The binder, an antibody Fv, covered a patch of strands and loops on an NlpC/P60 domain-containing protein, where nonpolar side chains lay among basic ones.

Target sequence: MLPGSLARAPLAEALAVKGQPDGVGVWGRWNANGPGTACLFHELRLGRNFTSFDEAKRGDFMKIFWTDAVGMREHGHSVIYLGRTMDHGVEMIQFWSSNKPGGYGFKKVPRSRILYAIFSRLEAPSNIEGSVNLEKKNRYLAGLITKESSFSEALEQSGVTRQ

Starting Fv: VH: QVKLQQSGAEFVKAGASVKLSCKTSGYLKSGPNLHWVKQSPGQGLEWIGEIVRDNGLTNYNQKFKGKATLTVDKSSSTAYMHLNSLTSEDSAVYYCTSVYDTDESWGQGTTVTVSS VL: DIELTQSPLSLPVSLGDQASISCTSSQSSDDFDGYVFLHWYLQKPGQSPKLLIYTDSNRASGVPDRFSGSGSGTDFTLKISRVEAADLGIYFCSQTNPTQTTFGGGTKLEIK

Predicted structure:
């Protein structure tokens, strides 16, 4: 007599690995350094990855690169894009962020401060169920802990054709 | 040309609450962020916070968290600020303001007077 | 949070004088966003504040060229080359960073 069912990873459990309530799971593991969210979207076919600020819409996931460093020396943020506005003649990018300063909350920065960005738009959320078959680490992303990459390589690994 | 029309003066007792309004006109239904500013008698301007008109997301000055609550009603193009647990230190003129590219509009201000 | 310190608090002048108002930021640019955009406002008696200078040195529409803003980093200056009666009032600096907007304490420009 076999056990009644296969192990299941409901969306909430897949995202909250090891009892972490803040969604550290698969997203956190793949979203350490570099284009983690975009790689996850590419692998699971969750939606589109792109770099055009003109195409971006409120609610898109956004990986910001403040400098050209990708990997060990990376200075970047993973945020939720909220839009853009003109503020005293400065184009401002608005986003929701959990990073310092100030922790969780609304933030805005001049567009000129963002060297590169990769946007990820969720289009097929049910495909997250495939995360149970996902490797614990992406080989490219795992290497970024100790090695440098380039933005061009990050785009390739994310399945992004330059736009 | 954006115009900001604020609600009238408020005369209230300490411990009460008040809700101030700021109605925008002359703009598309989606618009830039709306800010609230306090001016106490004989003191400078204090930024209270801002609200994204499209979705109601807020960003507060830490000093005013728990004191002020910002909301927006998109259907009426009206933003609100609720002030609770009023004290004499809350007696001030309160402005709403908004920036559209290089232009900046200020409401006329709402005077709140808190009596003991 | 960034604090802005204006000096002087009161600036008595004669009409036609040059006036200079200072604004100093308390925070360095060492947070991850590292920017400060400074604005200047004039509030005449009984009126709402009015933007004079935005983003450090740009004059707002209708502001005469006798007003100029300068500075960078933490130290900023508003200059009025020839003070007129219409320039009297309270001047405020203001800054914007990624999370906050703050105002200076104000400088009252008044006749001697």
């Amino acid at each position: 007599m076999l056990p009644g069912s296969l192990a299941r990873a409901p969306l909430a459990e897949a995202l909250a690995v090891k009892g972490q309530p803040d969604g550290v799971g698969v997203w956190g593991r793949w979203n350490a350094n570099g284009p983690g969210t975009a790689c996850l979207f590419h692998e699971l076919r969750l939606g589109r990855n792109f770099t055009s600020f003109d195409e971006a819409k409120r609610g898109d996931f956004m990986k910001i690169f403040w400098t050209d460093a990708v990997g060990m020396r990376e200075h970047g943020h993973s945020v939720i894009y909220l839009g853009r506005t003109m503020d005293h003649g400065v184009e401002m990018i608005q986003f929701w962020s959990s990073n310092k300063p100030g922790g969780y909350g609304f933030k805005k920065v001049p567009r000129s401060r963002i060297l590169y960005a990769i946007f990820s738009r969720l289009e097929a959320p049910s495909n997250i169920e495939g995360s149970v078959n996902l490797e614990k680490k992406n080989r490219y992303l795992a290497g970024l802990i100790t090695k440098e990459s380039s933005f061009s390589e990050a785009l390739e690994q994310s399945g992004v054709t330059r736009q | 040309q954006v115009k900001l029309q604020q609600s009238g003066a408020e005369f209230v007792k300490a411990g009460a609450s008040v809700k101030l309004s700021c109605k925008t006109s002359g703009y598309l239904k989606s618009g830039p962020n709306l800010h609230w500013v306090k001016q106490s008698p004989g003191q400078g301007l204090e930024w209270i916070g801002e609200i994204v008109r499209d979705n109601g997301l807020t960003n507060y000055n830490q000093k005013f968290k728990g004191k002020a609550t910002l909301t927006v009603d998109k259907s009426s193009s009206t933003a609100y600020m609720h002030l609770n647990s009023l004290t004499s230190e809350d007696s001030a003129v309160y402005y709403c303001t908004s920036v559209y590219d290089t232009d900046e509009s200020w409401g006329q201000g709402t005077t709140v007077t808190v009596s003991s | 949070d960034i604090e802005l310190t204006q000096s002087p608090l009161s600036l008595p002048v004669s009409l036609g004088d040059q006036a200079s108002i200072s604004c100093t930021s308390s925070q360095s640019s060492d947070d991850f966003d590292g920017y400060v955009f400074l604005h200047w406002y004039l509030q005449k008696p009984g009126q709402s504040p009015k933007l004079l200078i935005y983003t450090d040195s740009n004059r707002a529409s209708g502001v005469p060229d006798r007003f100029s803003g300068s500075g960078s980093g933490t130290d900023f200056t508003l200059k009025i080359s020839r003070v007129e009666a219409a320039d009297l009032g309270i001047y405020f600096c203001s800054q914007t960073n990624p999370t906050q907007t703050t105002f200076g304490g104000g400088t009252k420009l008044e006749i001697k």

Binder residues are labelled HC (heavy chain) or LC (light chain) and numbered sequentially along each chain, not by an antibody scheme. At the start, both chains surrounded target H88, CDR-H2 lay against target F106, and CDR-L1 covered target P110. All structures and effects came from comparing computed models of the complex, and none was measured. Each mutant was built on the best design so far, called the incumbent.

## Mutant 1

HC N33→L, HC D54→A and HC D101→G were combined. HC N33 had hydrogen-bonded to target Q94, and HC D54 had formed a salt bridge with target R58. HC D101 had rested on target M86 and made backbone hydrogen bonds to target M86, H88 and G89. With the incumbent as the baseline, the swaps sharply lowered predicted affinity. No reliable pose emerged. Lost polar contacts or a more flexible CDR-H3 may have contributed.

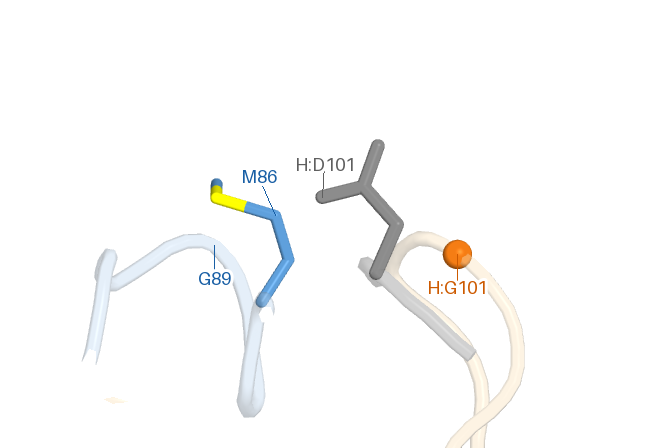
HC D101→G laid onto the earlier pose, with the old side chain gray, the new residue orange, and target M86 and G89 blue. Here and below, any dashes link polar atoms that lie close in one sampled model; only those that persist from model to model count as bonds in the text.

## Mutant 2

HC D54→S, HC Y100→F and LC Y35→G replaced residues that had, respectively, paired with target R58, grazed target M86 and leaned on target P110. The predicted binding verdict was strongly unfavorable. The Fv could not be placed with confidence. Removing the LC ring plausibly cost nonpolar contact, although that swap was not isolated.

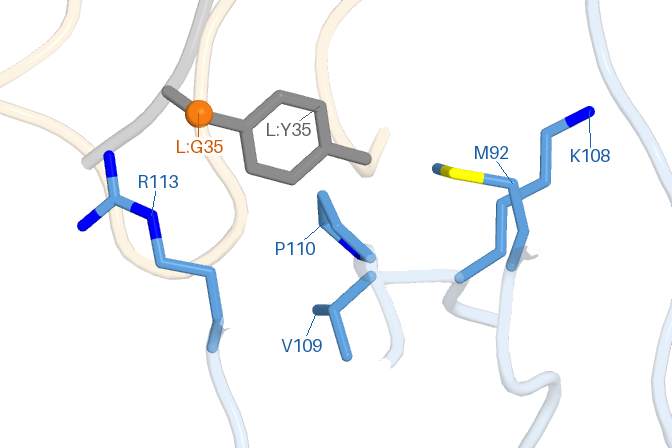
LC Y35→G with target M92, K108, V109, P110 and R113.

## Mutant 3

LC T96→E changed a CDR-L3 residue that had only brushed target K108. Computed against the incumbent, the outcome was strongly negative for binding. There was no dependable pose. Glutamate could in principle pair with lysine, but a longer, charged side chain may not have fitted here.

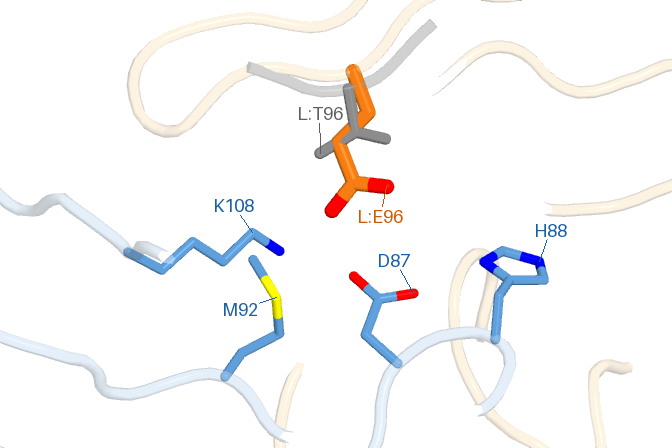
LC T96→E laid onto the earlier pose, with target D87, H88, M92 and K108.

## Mutant 4

HC V99→Y enlarged a CDR-H3 residue that had sat against target D87 and H88. Carrying it, the Fv was predicted to be a far weaker binder than the incumbent. Its placement was uncertain, and the ring may have been harder to accommodate beside this target loop than compact valine.

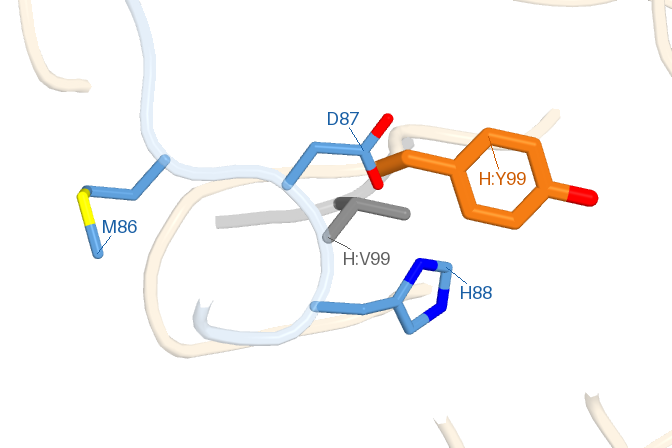
HC V99→Y laid onto the earlier pose, with target M86, D87 and H88.

## Mutant 5

HC D54→T and LC Y35→R replaced the salt-bridge partner of target R58 and the ring on target P110. Modelled binding came out much weaker than for the incumbent. No clear pose was found. Both swaps made the Fv more positive, which may have suited this lysine- and arginine-bearing surface poorly.

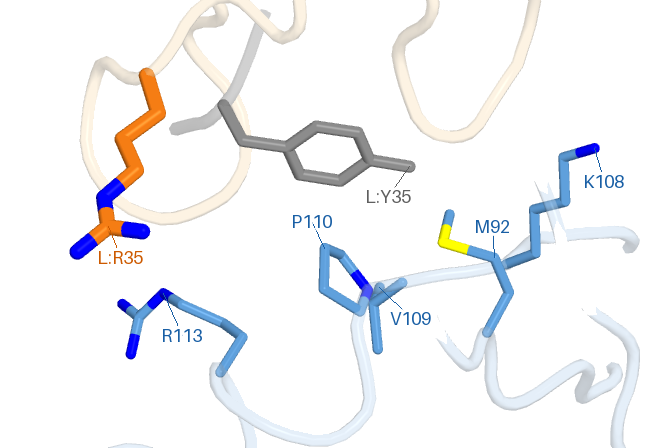
LC Y35→R with target M92, K108, V109, P110 and R113.

## Mutant 6

LC Y54→Q and LC T55→Y altered two neighbors of target H88. The framework tyrosine had pressed against it, and the CDR-L2 threonine had hydrogen-bonded to its backbone. Relative to the incumbent, the pair greatly lowered predicted affinity. No trustworthy pose remained, perhaps because moving the bulk from one position to the next spoiled the fit around the histidine.

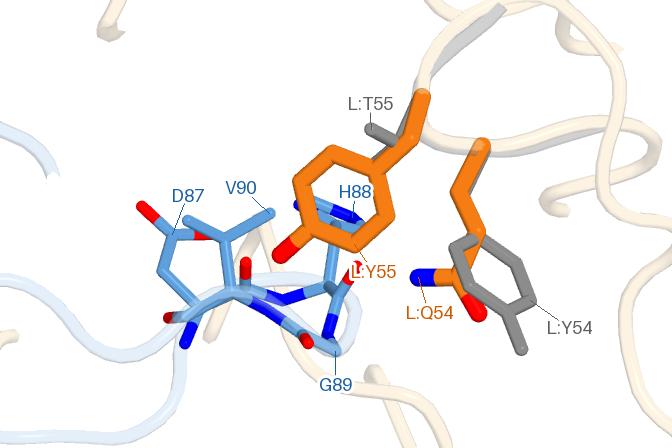
LC Y54→Q and LC T55→Y laid onto the earlier pose, with target D87, H88, G89 and V90.

## Mutant 7

HC G31→S was paired with LC F37→P. The CDR-H1 glycine had made no steady contact, while the CDR-L1 phenylalanine had covered target V90 and P110. The computed verdict was favorable, and this mutant replaced the starting design as incumbent.

The serine only grazed target T85, and the proline target D87. Elsewhere, HC N33 gained a backbone hydrogen bond to target T85, HC N55 met target R58, and HC T102 met target H88. HC D101 lost its packing on target M86 and its bond to target H88, and LC L51 left that histidine. The contacts did not clearly explain the gain.

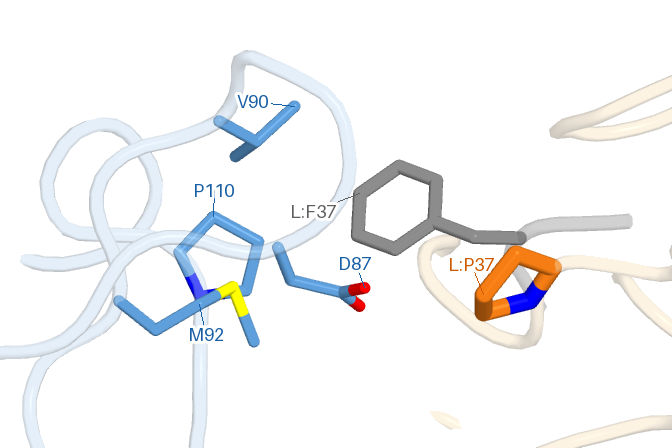
LC F37→P with target D87, V90, M92 and P110.

## Mutant 8

HC N55→L and LC P98→N changed a CDR-H2 residue lying on target R58 and a CDR-L3 residue bonded backbone to backbone with target K108. Against the incumbent, the computed outcome was positive, and both swaps were carried forward.

The leucine touched target L2 and R58, while the asparagine kept the backbone bond and added contact with target K107. HC N59 gained a hydrogen bond to the backbone of target F106. The links from HC D54 to target R58 and from HC D101 to the target M86 backbone reappeared, and HC N33 lost its bond to target T85. Added packing at either swapped position may have helped.

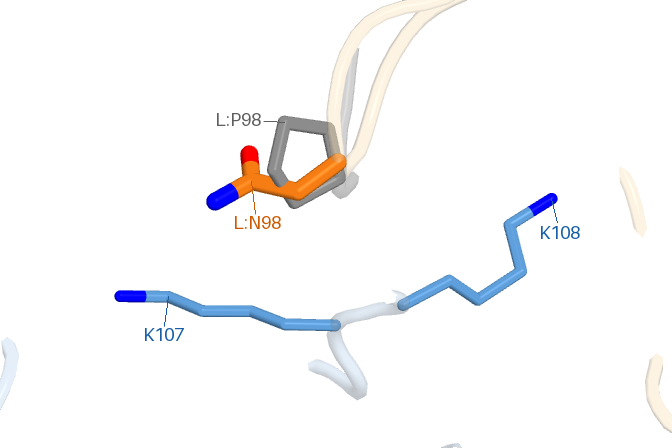
LC P98→N with target K107 and K108.

## Mutant 9

LC Y54→L replaced the framework ring beside target H88. With leucine there, the Fv was expected to be a weaker binder than the incumbent. The leucine still reached the histidine, and LC F32 gained packing against target R113. A flat aromatic face probably matched the histidine ring better than a branched side chain did.

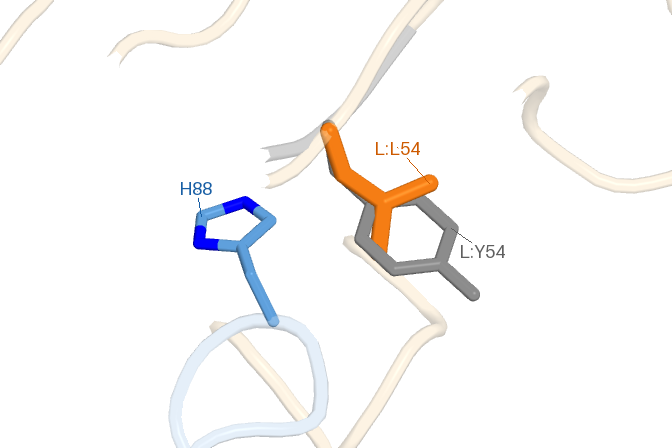
LC Y54→L with target H88.

## Mutant 10

HC S31→H came with LC N98→R. The serine had no lasting contact, and the asparagine had touched target K107 and bonded to the backbone of target K108. Predicted binding came out about equal to that of the incumbent, which was retained. The histidine found no steady partner, while the arginine kept the bond and lay against target V109 instead. A main-chain bond may explain why such different side chains were tolerated at LC 98.

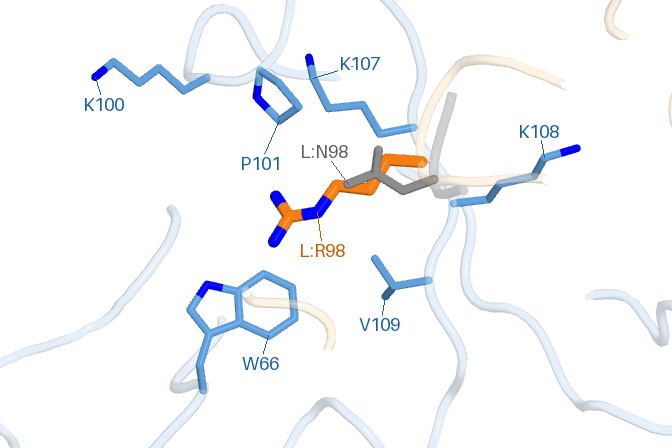
LC N98→R with target W66, K100, P101, K107, K108 and V109.

## Mutant 11

HC L55→N and LC G34→S replaced a leucine touching target L2 and R58 and a glycine skimming target R113. Together they cut predicted affinity far below the incumbent's. The pose was unresolved. Asparagine had been tolerated at HC 55 earlier, so CDR-L1 may have needed glycine's backbone freedom, but the two effects were not separated.

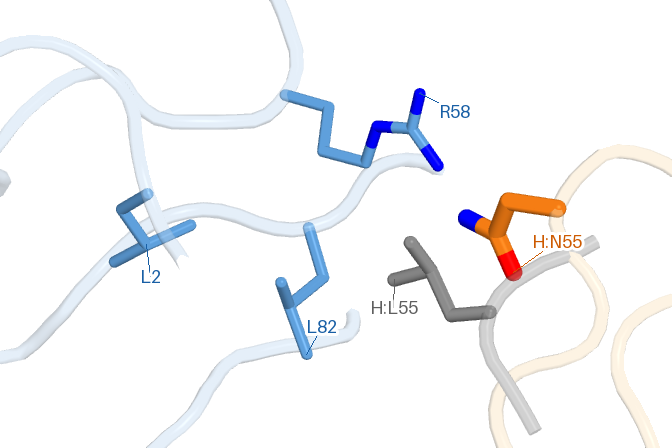
HC L55→N with target L2, R58 and L82.

## Mutant 12

LC P37→F restored the starting residue where proline now had no stable contact. The modelled verdict was favorable, and the mutant became the incumbent. The ring again covered target V90 and P110. Nearby, LC F32 gained contact with target T67 and LC D33 with target W66, while LC Y35 shifted from target V90 to V109. Filling this nonpolar spot probably seated CDR-L1 better, which suggests that mutant 7 had improved despite its proline.

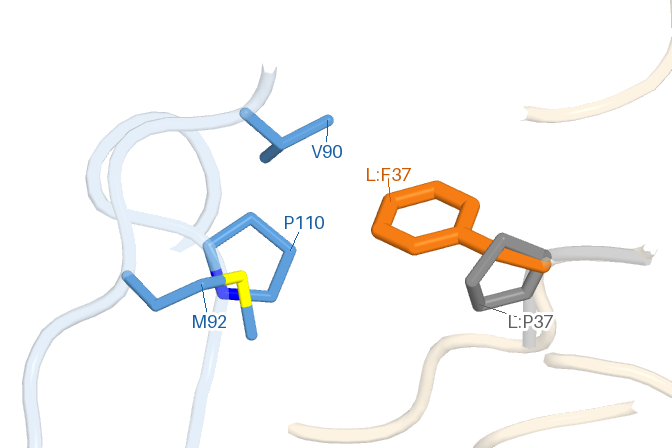
LC P37→F with target V90, M92 and P110.

## Mutant 13

HC E50→F replaced a glutamate that had lain against target F106 and formed a salt bridge with target K108. The computed outcome against the incumbent was strongly negative. The Fv adopted a different pose, with the phenylalanine on target D68 and L115. Loss of the charge pair, added bulk or both probably disfavored the original orientation.

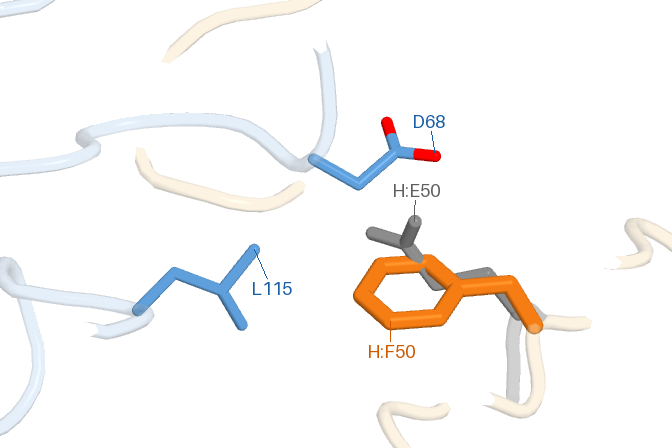
HC E50→F with the old binder laid onto the new pose, beside target D68 and L115.

## Mutant 14

HC V99→Y was tried in the current background, where the valine touched target H88. Carrying it, the Fv was predicted to bind more weakly than the incumbent. The tyrosine contacted target D87 and H88, and LC F37 reached target M92. These added contacts did not explain the loss, though both tests of this swap suggested a preference for the smaller residue.

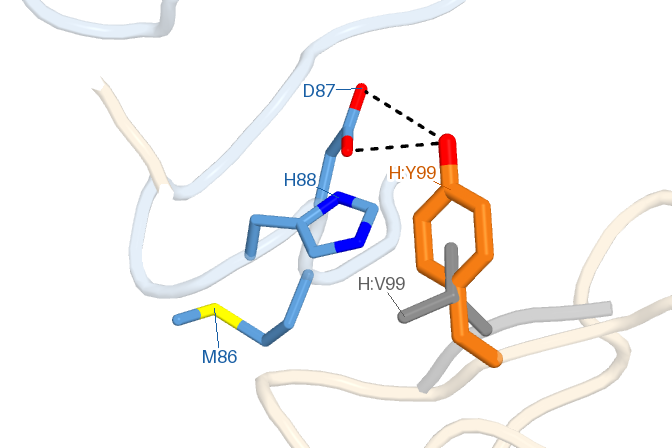
HC V99→Y with target M86, D87 and H88.

## Mutant 15

HC D54→N, LC Y35→F and LC Y54→V were combined. The aspartate had paired with target R58, LC Y35 had covered target M92, V109 and P110, and LC Y54 had flanked target H88. Computed binding came out weaker than for the incumbent.

The asparagine scarcely reached target R58, the phenylalanine added target K108 to the old contacts, and the valine stayed on target H88. HC L55 and LC F37 gained contacts, but HC D101 lost its hold on target M86, as did LC L51 on target H88. Given mutant 9, losing the LC 54 ring was a plausible cause.

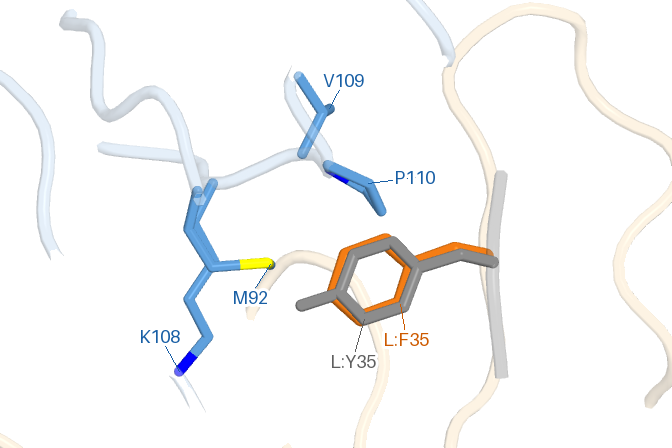
LC Y35→F with target M92, K108, V109 and P110.

## Mutant 16

HC L55→W and HC T58→D changed a leucine resting on target R58 and a threonine at the edge of target F106. With the incumbent as the baseline, they lowered predicted affinity. The tryptophan spanned target R58 and L82, the new aspartate remained peripheral, and HC V99 gained contact with target D87. The HC D54 salt bridge disappeared, so the large ring may have disturbed the arginine, although the added charge could also have mattered.

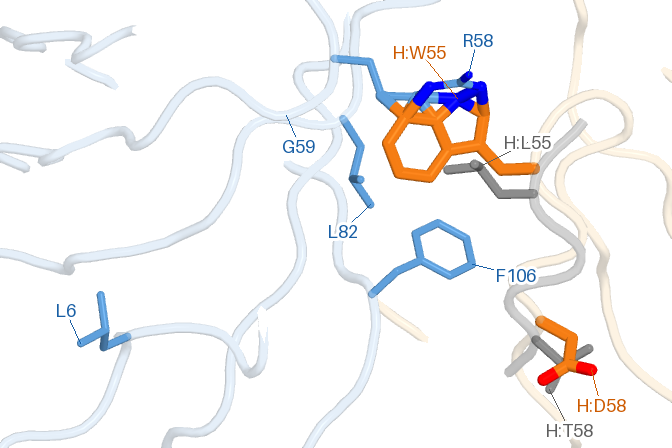
HC L55→W and HC T58→D with target L6, R58, G59, L82 and F106.

## Mutant 17

HC V52→L, HC D54→G and LC Y35→F were combined. The valine had touched target F106, the aspartate had paired with target R58, and the tyrosine had covered target M92, V109 and P110. The predicted verdict was favorable, and all three swaps were kept.

The leucine reached target L82 and Q94 as well as F106. The glycine hardly touched target R58, and the phenylalanine preserved the tyrosine's contacts. Broader packing by the leucine may have outweighed the lost salt bridge, although no swap was tested alone.

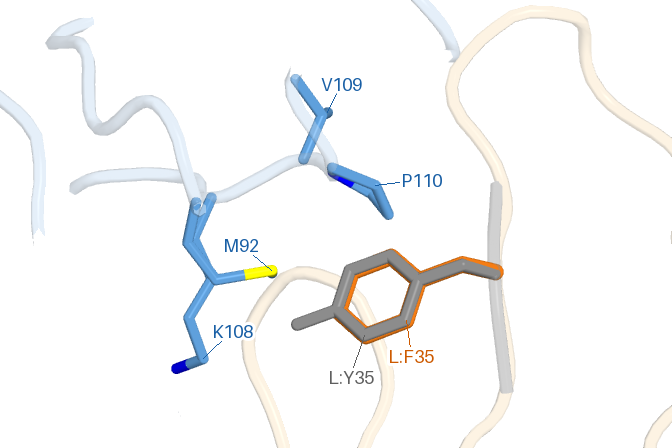
LC Y35→F with target M92, K108, V109 and P110.

## The resulting design

Mutant 17 was the best design overall and was predicted to bind far better than the start. It carried HC G31→S, V52→L, D54→G and N55→L, together with LC Y35→F and P98→N.

Final Fv: VH: QVKLQQSGAEFVKAGASVKLSCKTSGYLKSSPNLHWVKQSPGQGLEWIGEILRGLGLTNYNQKFKGKATLTVDKSSSTAYMHLNSLTSEDSAVYYCTSVYDTDESWGQGTTVTVSS VL: DIELTQSPLSLPVSLGDQASISCTSSQSSDDFDGFVFLHWYLQKPGQSPKLLIYTDSNRASGVPDRFSGSGSGTDFTLKISRVEAADLGIYFCSQTNNTQTTFGGGTKLEIK

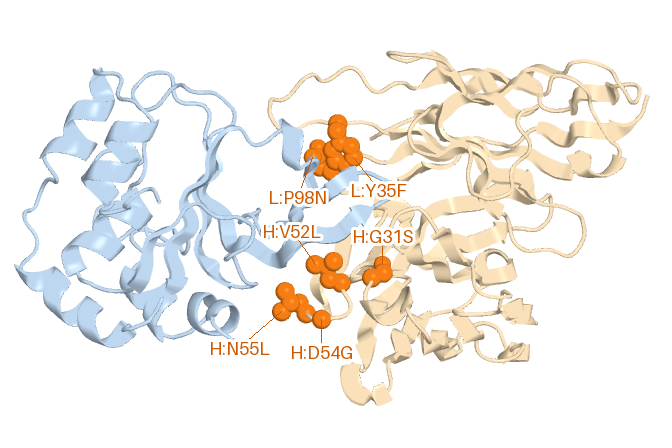
The whole final complex, with the target pale blue, the binder pale orange, and side chains that differ from the start as orange spheres.

The predictions favored a binder that engaged three parts of this target. Around target H88, they favored compact valine at HC 99 and an aromatic ring at LC 54, alongside hydrogen bonds from the HC D101 backbone, HC E104 and LC T55. Over target V90, M92, V109 and P110, they favored aromatic rings at LC 35 and LC 37, with no need for a hydroxyl at LC 35. Across target R58, L82 and F106, the best model placed leucines at HC 52, 55 and 57, with HC E50 paired to target K108 and HC N33 bonded to target Q94.

LC 98 bonded through its backbone and accepted varied side chains, and the HC 54 salt bridge was dispensable in the final setting. Single swaps argued against bulky rings at HC 50 or HC 99, glutamate at LC 96, leucine at LC 54 and proline at LC 37. Removing the LC 35 ring or replacing LC G34 also accompanied large predicted losses, though only in combination with other swaps.